# Substitutions in a minibinder against a DUF2835 protein

The target is a DUF2835 domain-containing protein from Gammaproteobacteria.

Target sequence: MTDFYFRLNISYQAFEQLYRTPNTVIKVREEAGRMLQIPAMRFVPFFSQLGVRGRFQLTLTDNNKFEKLVLLEQ

Starting binder sequence: SLEEYAEIVEQAVINLLRASKNPALVALVKMFAEGKLPDEKELEERLKKLPPSQQKVFRFIWKQAKKRGPKKIKKTVRKAIKKVKQ

Predicted structure:
């Protein structure tokens, strides 16, 4: 299991475009410097009036499969 | 995948219920937990009572319910409700 940490600050209007362009990925540089590509739909549970905003923990298995995504703080 | 969407729906329902005690949201969640899917017209009337972001999230959940059938979504939503109560 490997944990990655990153911040997002995606506006409400920018994330709303997700509903018009399915299968979009979000590219983010995590805190140890690696580039992650995460399906944008994974962030739908965290969509609020502020958009998608805060520090996240992504956990992957040793085979780079999705395990969990947690919003740590806004 | 089907498992990926179920995980996303479950987490979305958990987050919605933890963020709001809005009666319209709770009623919608209960409908899905009973396998009662509104048609699009009824959904939109009920969604008007929610903040715009919650409308978008619940519309996503409803689309998944239509694609996958009410039985799978019912199971997922009930699981989310149980986790919120724990």
């Amino acid at each position: 299991m490997t944990d990655f940490y990153f911040r997002l600050n995606i506006s409400y209007q920018a994330f709303e475009q997700l509903y018009r362009t399915p299968n979009t990925v979000i590219k983010v540089r995590e805190e140890a410097g690696r580039m992650l590509q995460i399906p944008a739909m994974r962030f739908v549970p965290f969509f609020s009036q502020l958009g998608v905003r805060g520090r996240f923990q992504l956990t992957l298995t040793d085979n780079n499969k999705f395990e969990k995504l947690v919003l740590l703080e806004q | 995948s089907l498992e990926e969407y179920a995980e996303i729906v479950e987490q979305a329902v958990i987050n919605l219920l933890r963020a709001s005690k809005n009666p319209a949201l709770v009623a919608l969640v209960k409908m899905f937990a009973e396998g009662k899917l509104p048609d699009e017209k009824e959904l939109e009337e009920r969604l008007k009572k929610l903040p715009p972001s919650q409308q978008k999230v619940f519309r996503f959940i409803w689309k998944q319910a239509k694609k996958r059938g009410p039985k799978k979504i019912k199971k997922t939503v009930r699981k989310a409700i149980k986790k919120v109560k724990q």

All structures and binding effects described here are computed predictions, not measurements.

## Helices 1 and 4 against the target

The first mutant is Ala12Phe, in binder helix 1, where the alanine rests against target Pro45. Its predicted grip on the target is far looser than that of the start. No reliable bound arrangement emerges, so there are no new contacts to read, but a phenyl ring probably needs more room than the methyl group leaves.

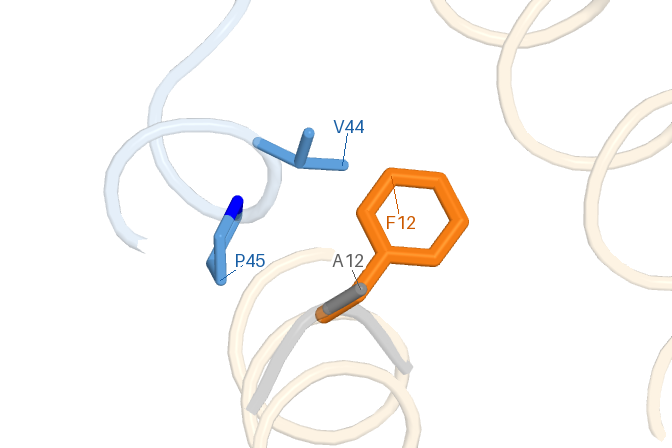
Ala12Phe beside target Val44 and Pro45, with the old side chain in gray, the new one in orange and target residues in blue. Here and below, any dashes link polar atoms that lie close in one sampled model; the discussion ignores those that don't recur across predictions.

Asn15Asp, also made from the start, changes a helix 1 residue that touches target Pro45 and hydrogen-bonds to its backbone. The computed verdict is a large loss, with the binder's placement uncertain. A proline backbone offers only a carbonyl acceptor, so the likely problem is that aspartate lacks asparagine's donor group.

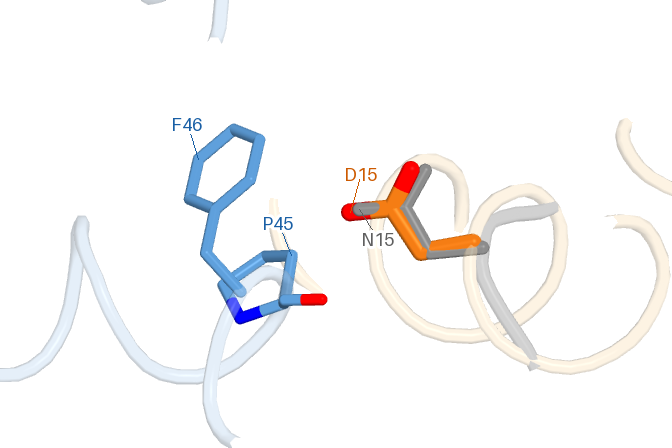
Asn15Asp, laid onto the earlier design's pose, with target Pro45 and Phe46.

Over in helix 4, Ser53Leu replaces a serine that contacts target Tyr12, Ser48 and Gln49 and hydrogen-bonds with Gln49. Once leucine is introduced, predicted binding becomes much weaker. The complex cannot be modelled with confidence, perhaps because a larger, nonpolar group cannot stand in for the hydroxyl.

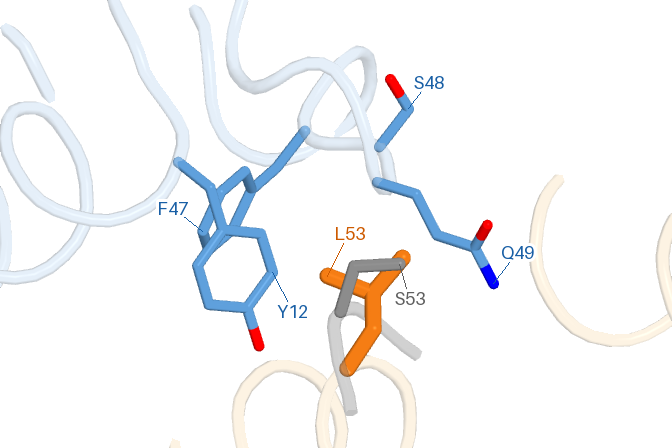
Ser53Leu with target Tyr12, Phe47, Ser48 and Gln49.

Phe60Asp removes a helix 4 ring that lies against target Val44. The modelled hold is far looser, and no dependable docking is found. Presumably a carboxylate is a poor partner for valine, since burying it costs hydration and brings little in return.

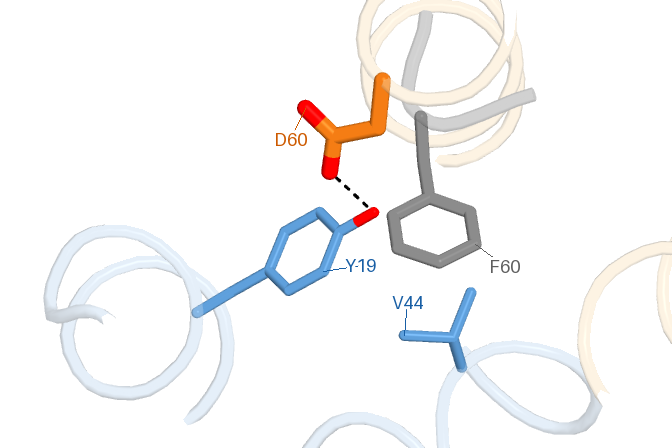
Phe60Asp with target Tyr19 and Val44.

Glu7Phe alters a helix 1 glutamate that forms a salt bridge with target Arg42. The prediction comes back as a heavy loss. The new geometry is unresolved, but phenylalanine cannot keep the charge pairing, which is a plausible cause.

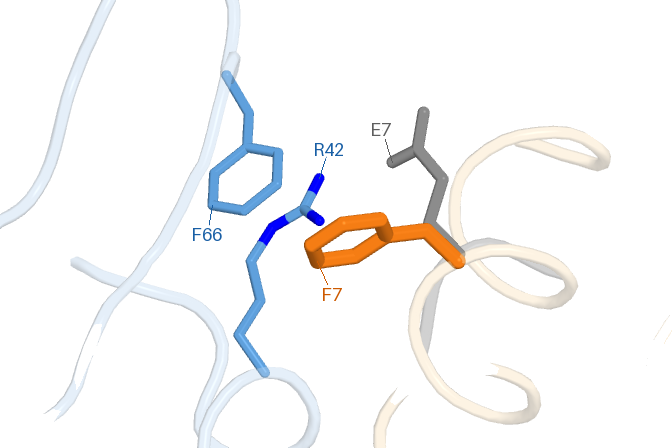
Glu7Phe with target Arg42 and Phe66.

Ala12Val returns to the alanine facing target Pro45. With valine in place, the design is expected to bind much more weakly, again without a trustworthy pose. Taken with the phenylalanine result, this suggests that even modest extra bulk is too much here. The start remains the best design so far.

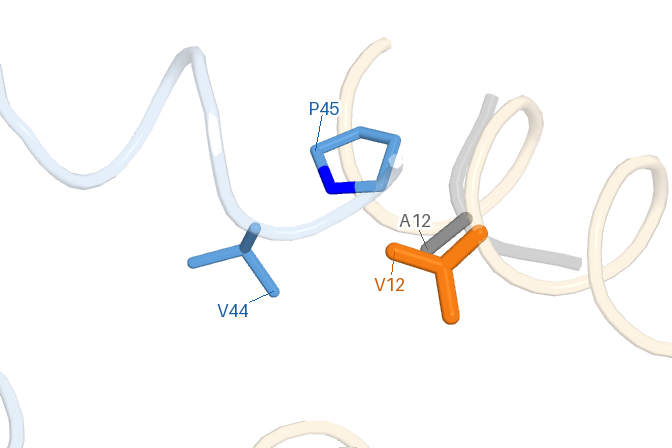
Ala12Val with target Val44 and Pro45.

## Around target Tyr19, Val44 and Pro45

Lys56Phe changes a helix 4 lysine that lies along target Glu16, Tyr19 and Phe47 and forms a salt bridge with Glu16. Its predicted grip is tighter, making it the best design so far. The ring keeps those neighbours and adds target Phe15, while binder Phe60 now reaches target Tyr19. Packing into this largely aromatic patch seems to be worth more than the salt bridge.

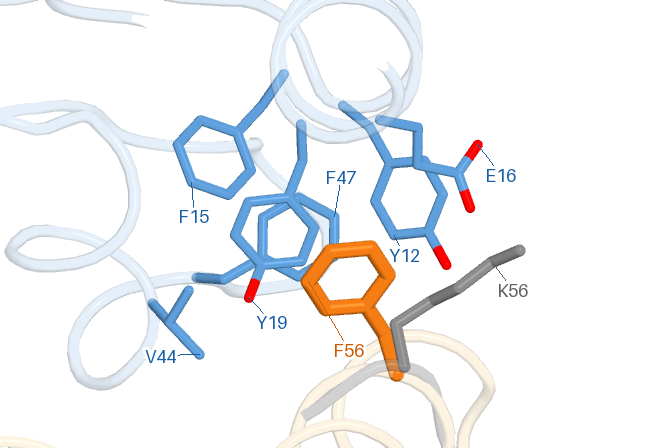
Lys56Phe with target Tyr12, Phe15, Glu16, Tyr19, Val44 and Phe47.

Phe56Trp enlarges the ring that now meets target Phe15, Glu16, Tyr19 and Phe47. The computed verdict is neutral, so phenylalanine stays. Tryptophan also touches target Val44, and binder Ser53 trades contact with target Phe47 for contact with Tyr12 and hydrogen bonds to Gln49. The patch apparently accepts either aromatic, and extra contacts need not mean a better design.

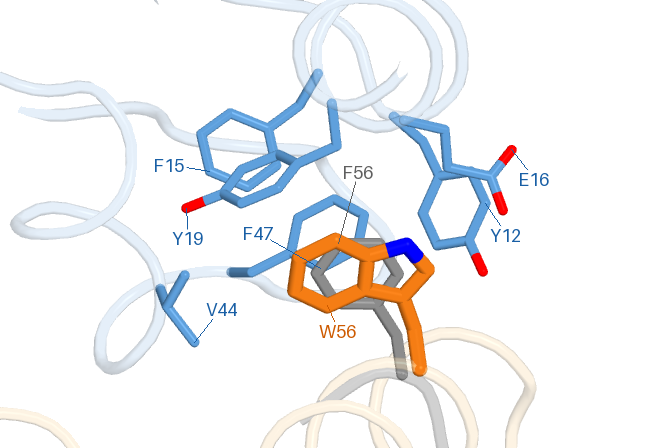
Phe56Trp with target Tyr12, Phe15, Glu16, Tyr19, Val44 and Phe47.

Gln11Val/Phe60Leu changes both the helix 1 glutamine on target Pro45 and the helix 4 ring on target Tyr19 and Val44. Once the pair is introduced, modelled binding weakens, and neither substitution is kept. Val11 still touches target Pro45, but Leu60 retains only target Val44, and binder Asn15 stops packing against the proline. The shorter reach of leucine may be responsible, although the two effects cannot be separated.

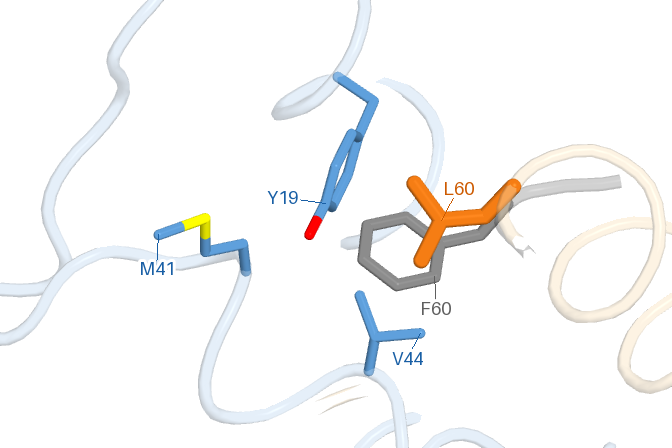
Phe60Leu with target Tyr19, Met41 and Val44.

## The target's Gln49 loop and positions beyond it

Pro51Leu sits in the binder loop just before helix 4, where proline only grazes target Gln49. The predicted hold is tighter, and this becomes the best design so far, carrying Lys56Phe with it. Leu51 settles against Gln49, and binder Ser53 gains backbone-mediated hydrogen bonds with the same residue, although binder Asn15 loses its packing against target Pro45. The longer side chain probably helps seat this end of the binder on the target loop.

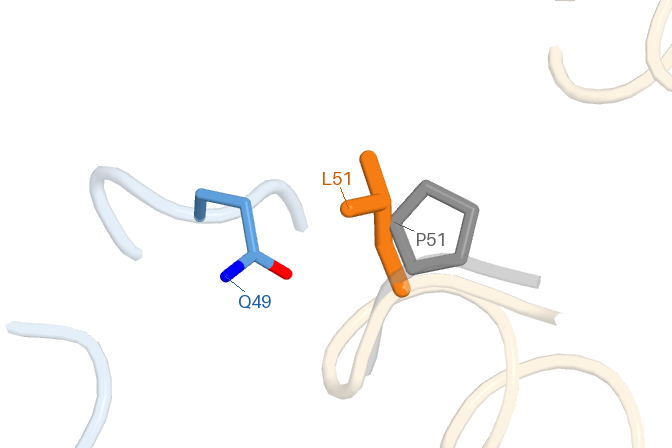
Pro51Leu with target Gln49.

Ser53Met replaces a serine now nestled among target Tyr12, Phe47, Ser48 and Gln49, with hydrogen bonds to Gln49. The calculation returns a large loss. Met53 touches target Phe47 and Ser48, and its backbone bonds to Tyr12, but the Gln49 hydrogen bonds disappear, as does binder Leu51's contact there. Losing the serine seems to unseat its neighbour too.

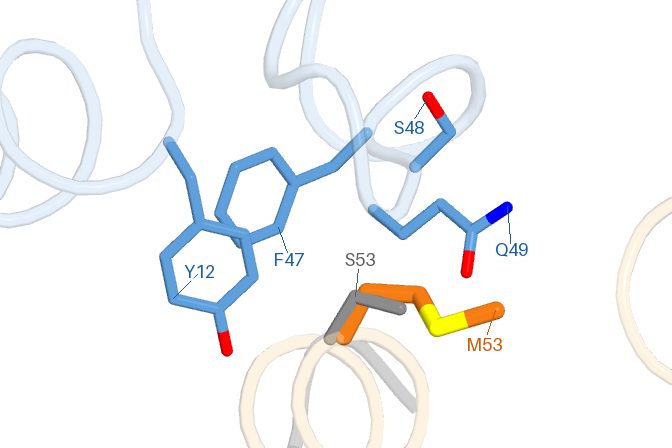
Ser53Met with target Tyr12, Phe47, Ser48 and Gln49.

Lys30Glu reverses a charge in binder helix 2, at a position with no consistent target contact. With glutamate in place, predicted binding is neither tighter nor weaker, and lysine is retained. The new side chain does not engage the target either, which likely explains the indifference.

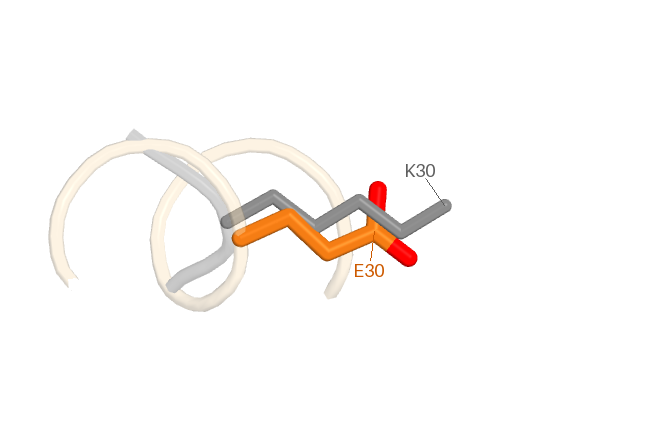
Lys30Glu, with no target residue close enough to be drawn.

Ser53Tyr puts a phenol in place of the serine bonded to target Gln49. Its modelled grip is looser than that of the best design so far. Tyrosine still contacts target Tyr12, Phe47, Ser48 and Gln49, with a backbone bond to Tyr12, but the hydrogen bonds to Gln49 are gone. Binder Leu51 also leaves Gln49, and binder Phe56 leaves target Val44. The tyrosine hydroxyl presumably sits too far out to do serine's job.

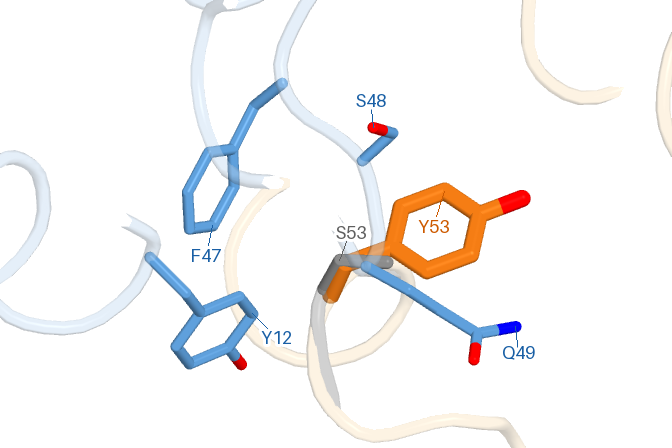
Ser53Tyr with target Tyr12, Phe47, Ser48 and Gln49.

Ser53Ile places a branched side chain at the same site, between target Tyr12 and the Gln49 loop. The predicted verdict is a large loss, so serine stays. Ile53 bonds to target Tyr12 through its backbone and touches Tyr12, Phe47 and Ser48, but no longer Gln49. Binder Phe60 gains target Met41, while binder Ala12, Leu51 and Val57 lose target Pro45, Gln49 and Val44, respectively. Such scattered changes suggest that the whole binder shifts.

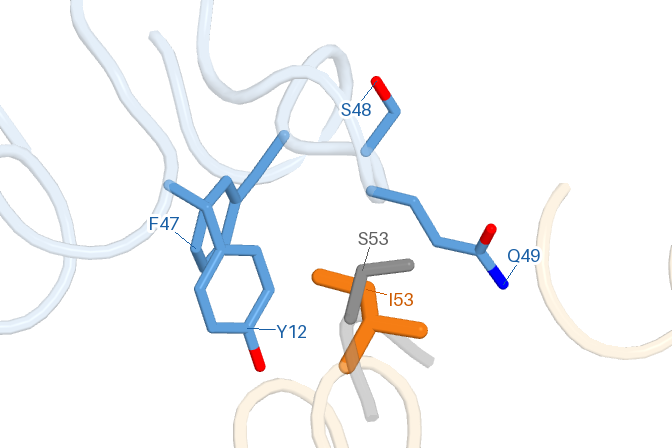
Ser53Ile with target Tyr12, Phe47, Ser48 and Gln49.

## The binder scaffold and the interface edges

Leu37Ile/Arg68Leu changes a loop residue and a helix 4 residue, neither in lasting contact with the target. Once both are introduced, the design is predicted to bind more tightly and becomes the best design so far. Neither new side chain engages the target, though binder Phe60 picks up target Met41. The effect may be indirect, but the contacts do not really explain it, and neither substitution can be credited alone.

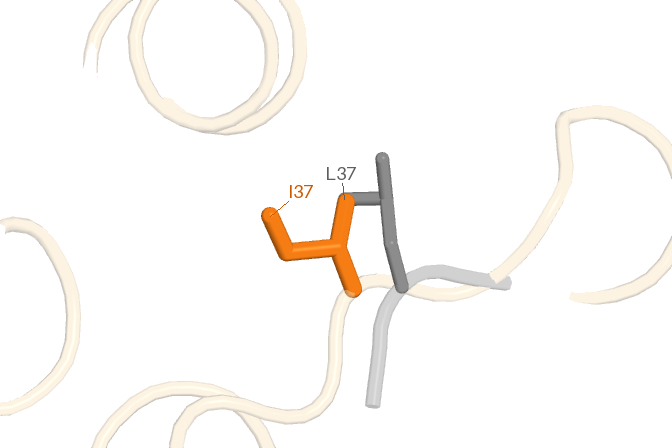
Leu37Ile, with no target residue near enough to be shown.

Asn15Trp/Pro52Phe replaces the asparagine bonded to target Pro45 and a helix 4 proline whose backbone bonds to target Tyr12. The expected grip is far looser, with no credible bound arrangement, and the pair is dropped. Losing the asparagine's hydrogen bond would fit the Asn15Asp result, but either bulky ring could contribute.

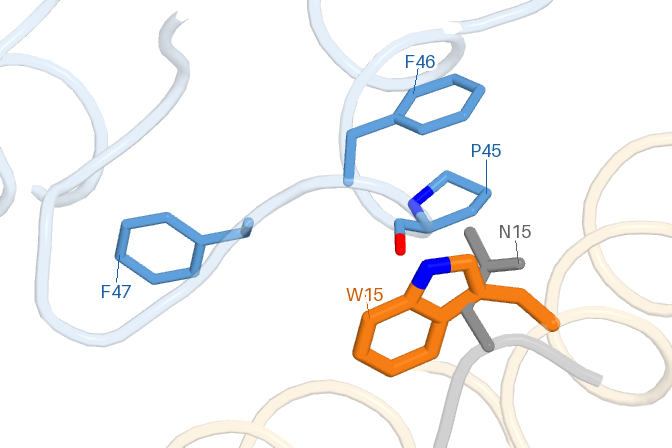
Asn15Trp with target Pro45, Phe46 and Phe47.

## The interface as a whole

The best design overall is Leu37Ile/Pro51Leu/Lys56Phe/Arg68Leu. It is predicted to bind far better than the start, and its interface is modelled with confidence.

Final binder sequence: SLEEYAEIVEQAVINLLRASKNPALVALVKMFAEGKIPDEKELEERLKKLLPSQQFVFRFIWKQAKKLGPKKIKKTVRKAIKKVKQ

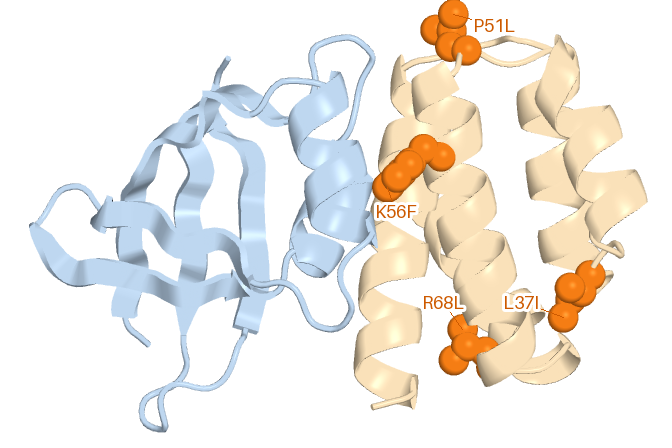
The whole final complex, with the target in pale blue, the binder in pale orange and side chains that differ from the start as orange spheres.

On binder helix 4, the predictions favor a hydrophobic face. Position 56 suits an aromatic against target Phe15, Tyr19 and Phe47, with phenylalanine doing about as well as tryptophan. Binder Val57 and Phe60 extend that face over target Val44. At the target's Gln49 loop, they favor leucine at binder position 51 and a small, hydrogen-bonding serine at 53. Away from the interface, binder Ile37 and Leu68 are supported only as a pair.

On helix 1, they favor a close fit around target Pro45, with tiny Ala12 against the proline and Asn15 bonding to its backbone, plus acidic Glu7 opposite target Arg42. Binder Glu4 also pairs with that arginine, and binder Tyr5 and Ile8 cover target Met41, though these positions are not varied here.

The predictions argue against extra bulk at binder positions 12 and 53, aspartate at 15 or 60, and trading the charge at 7 for an aromatic ring.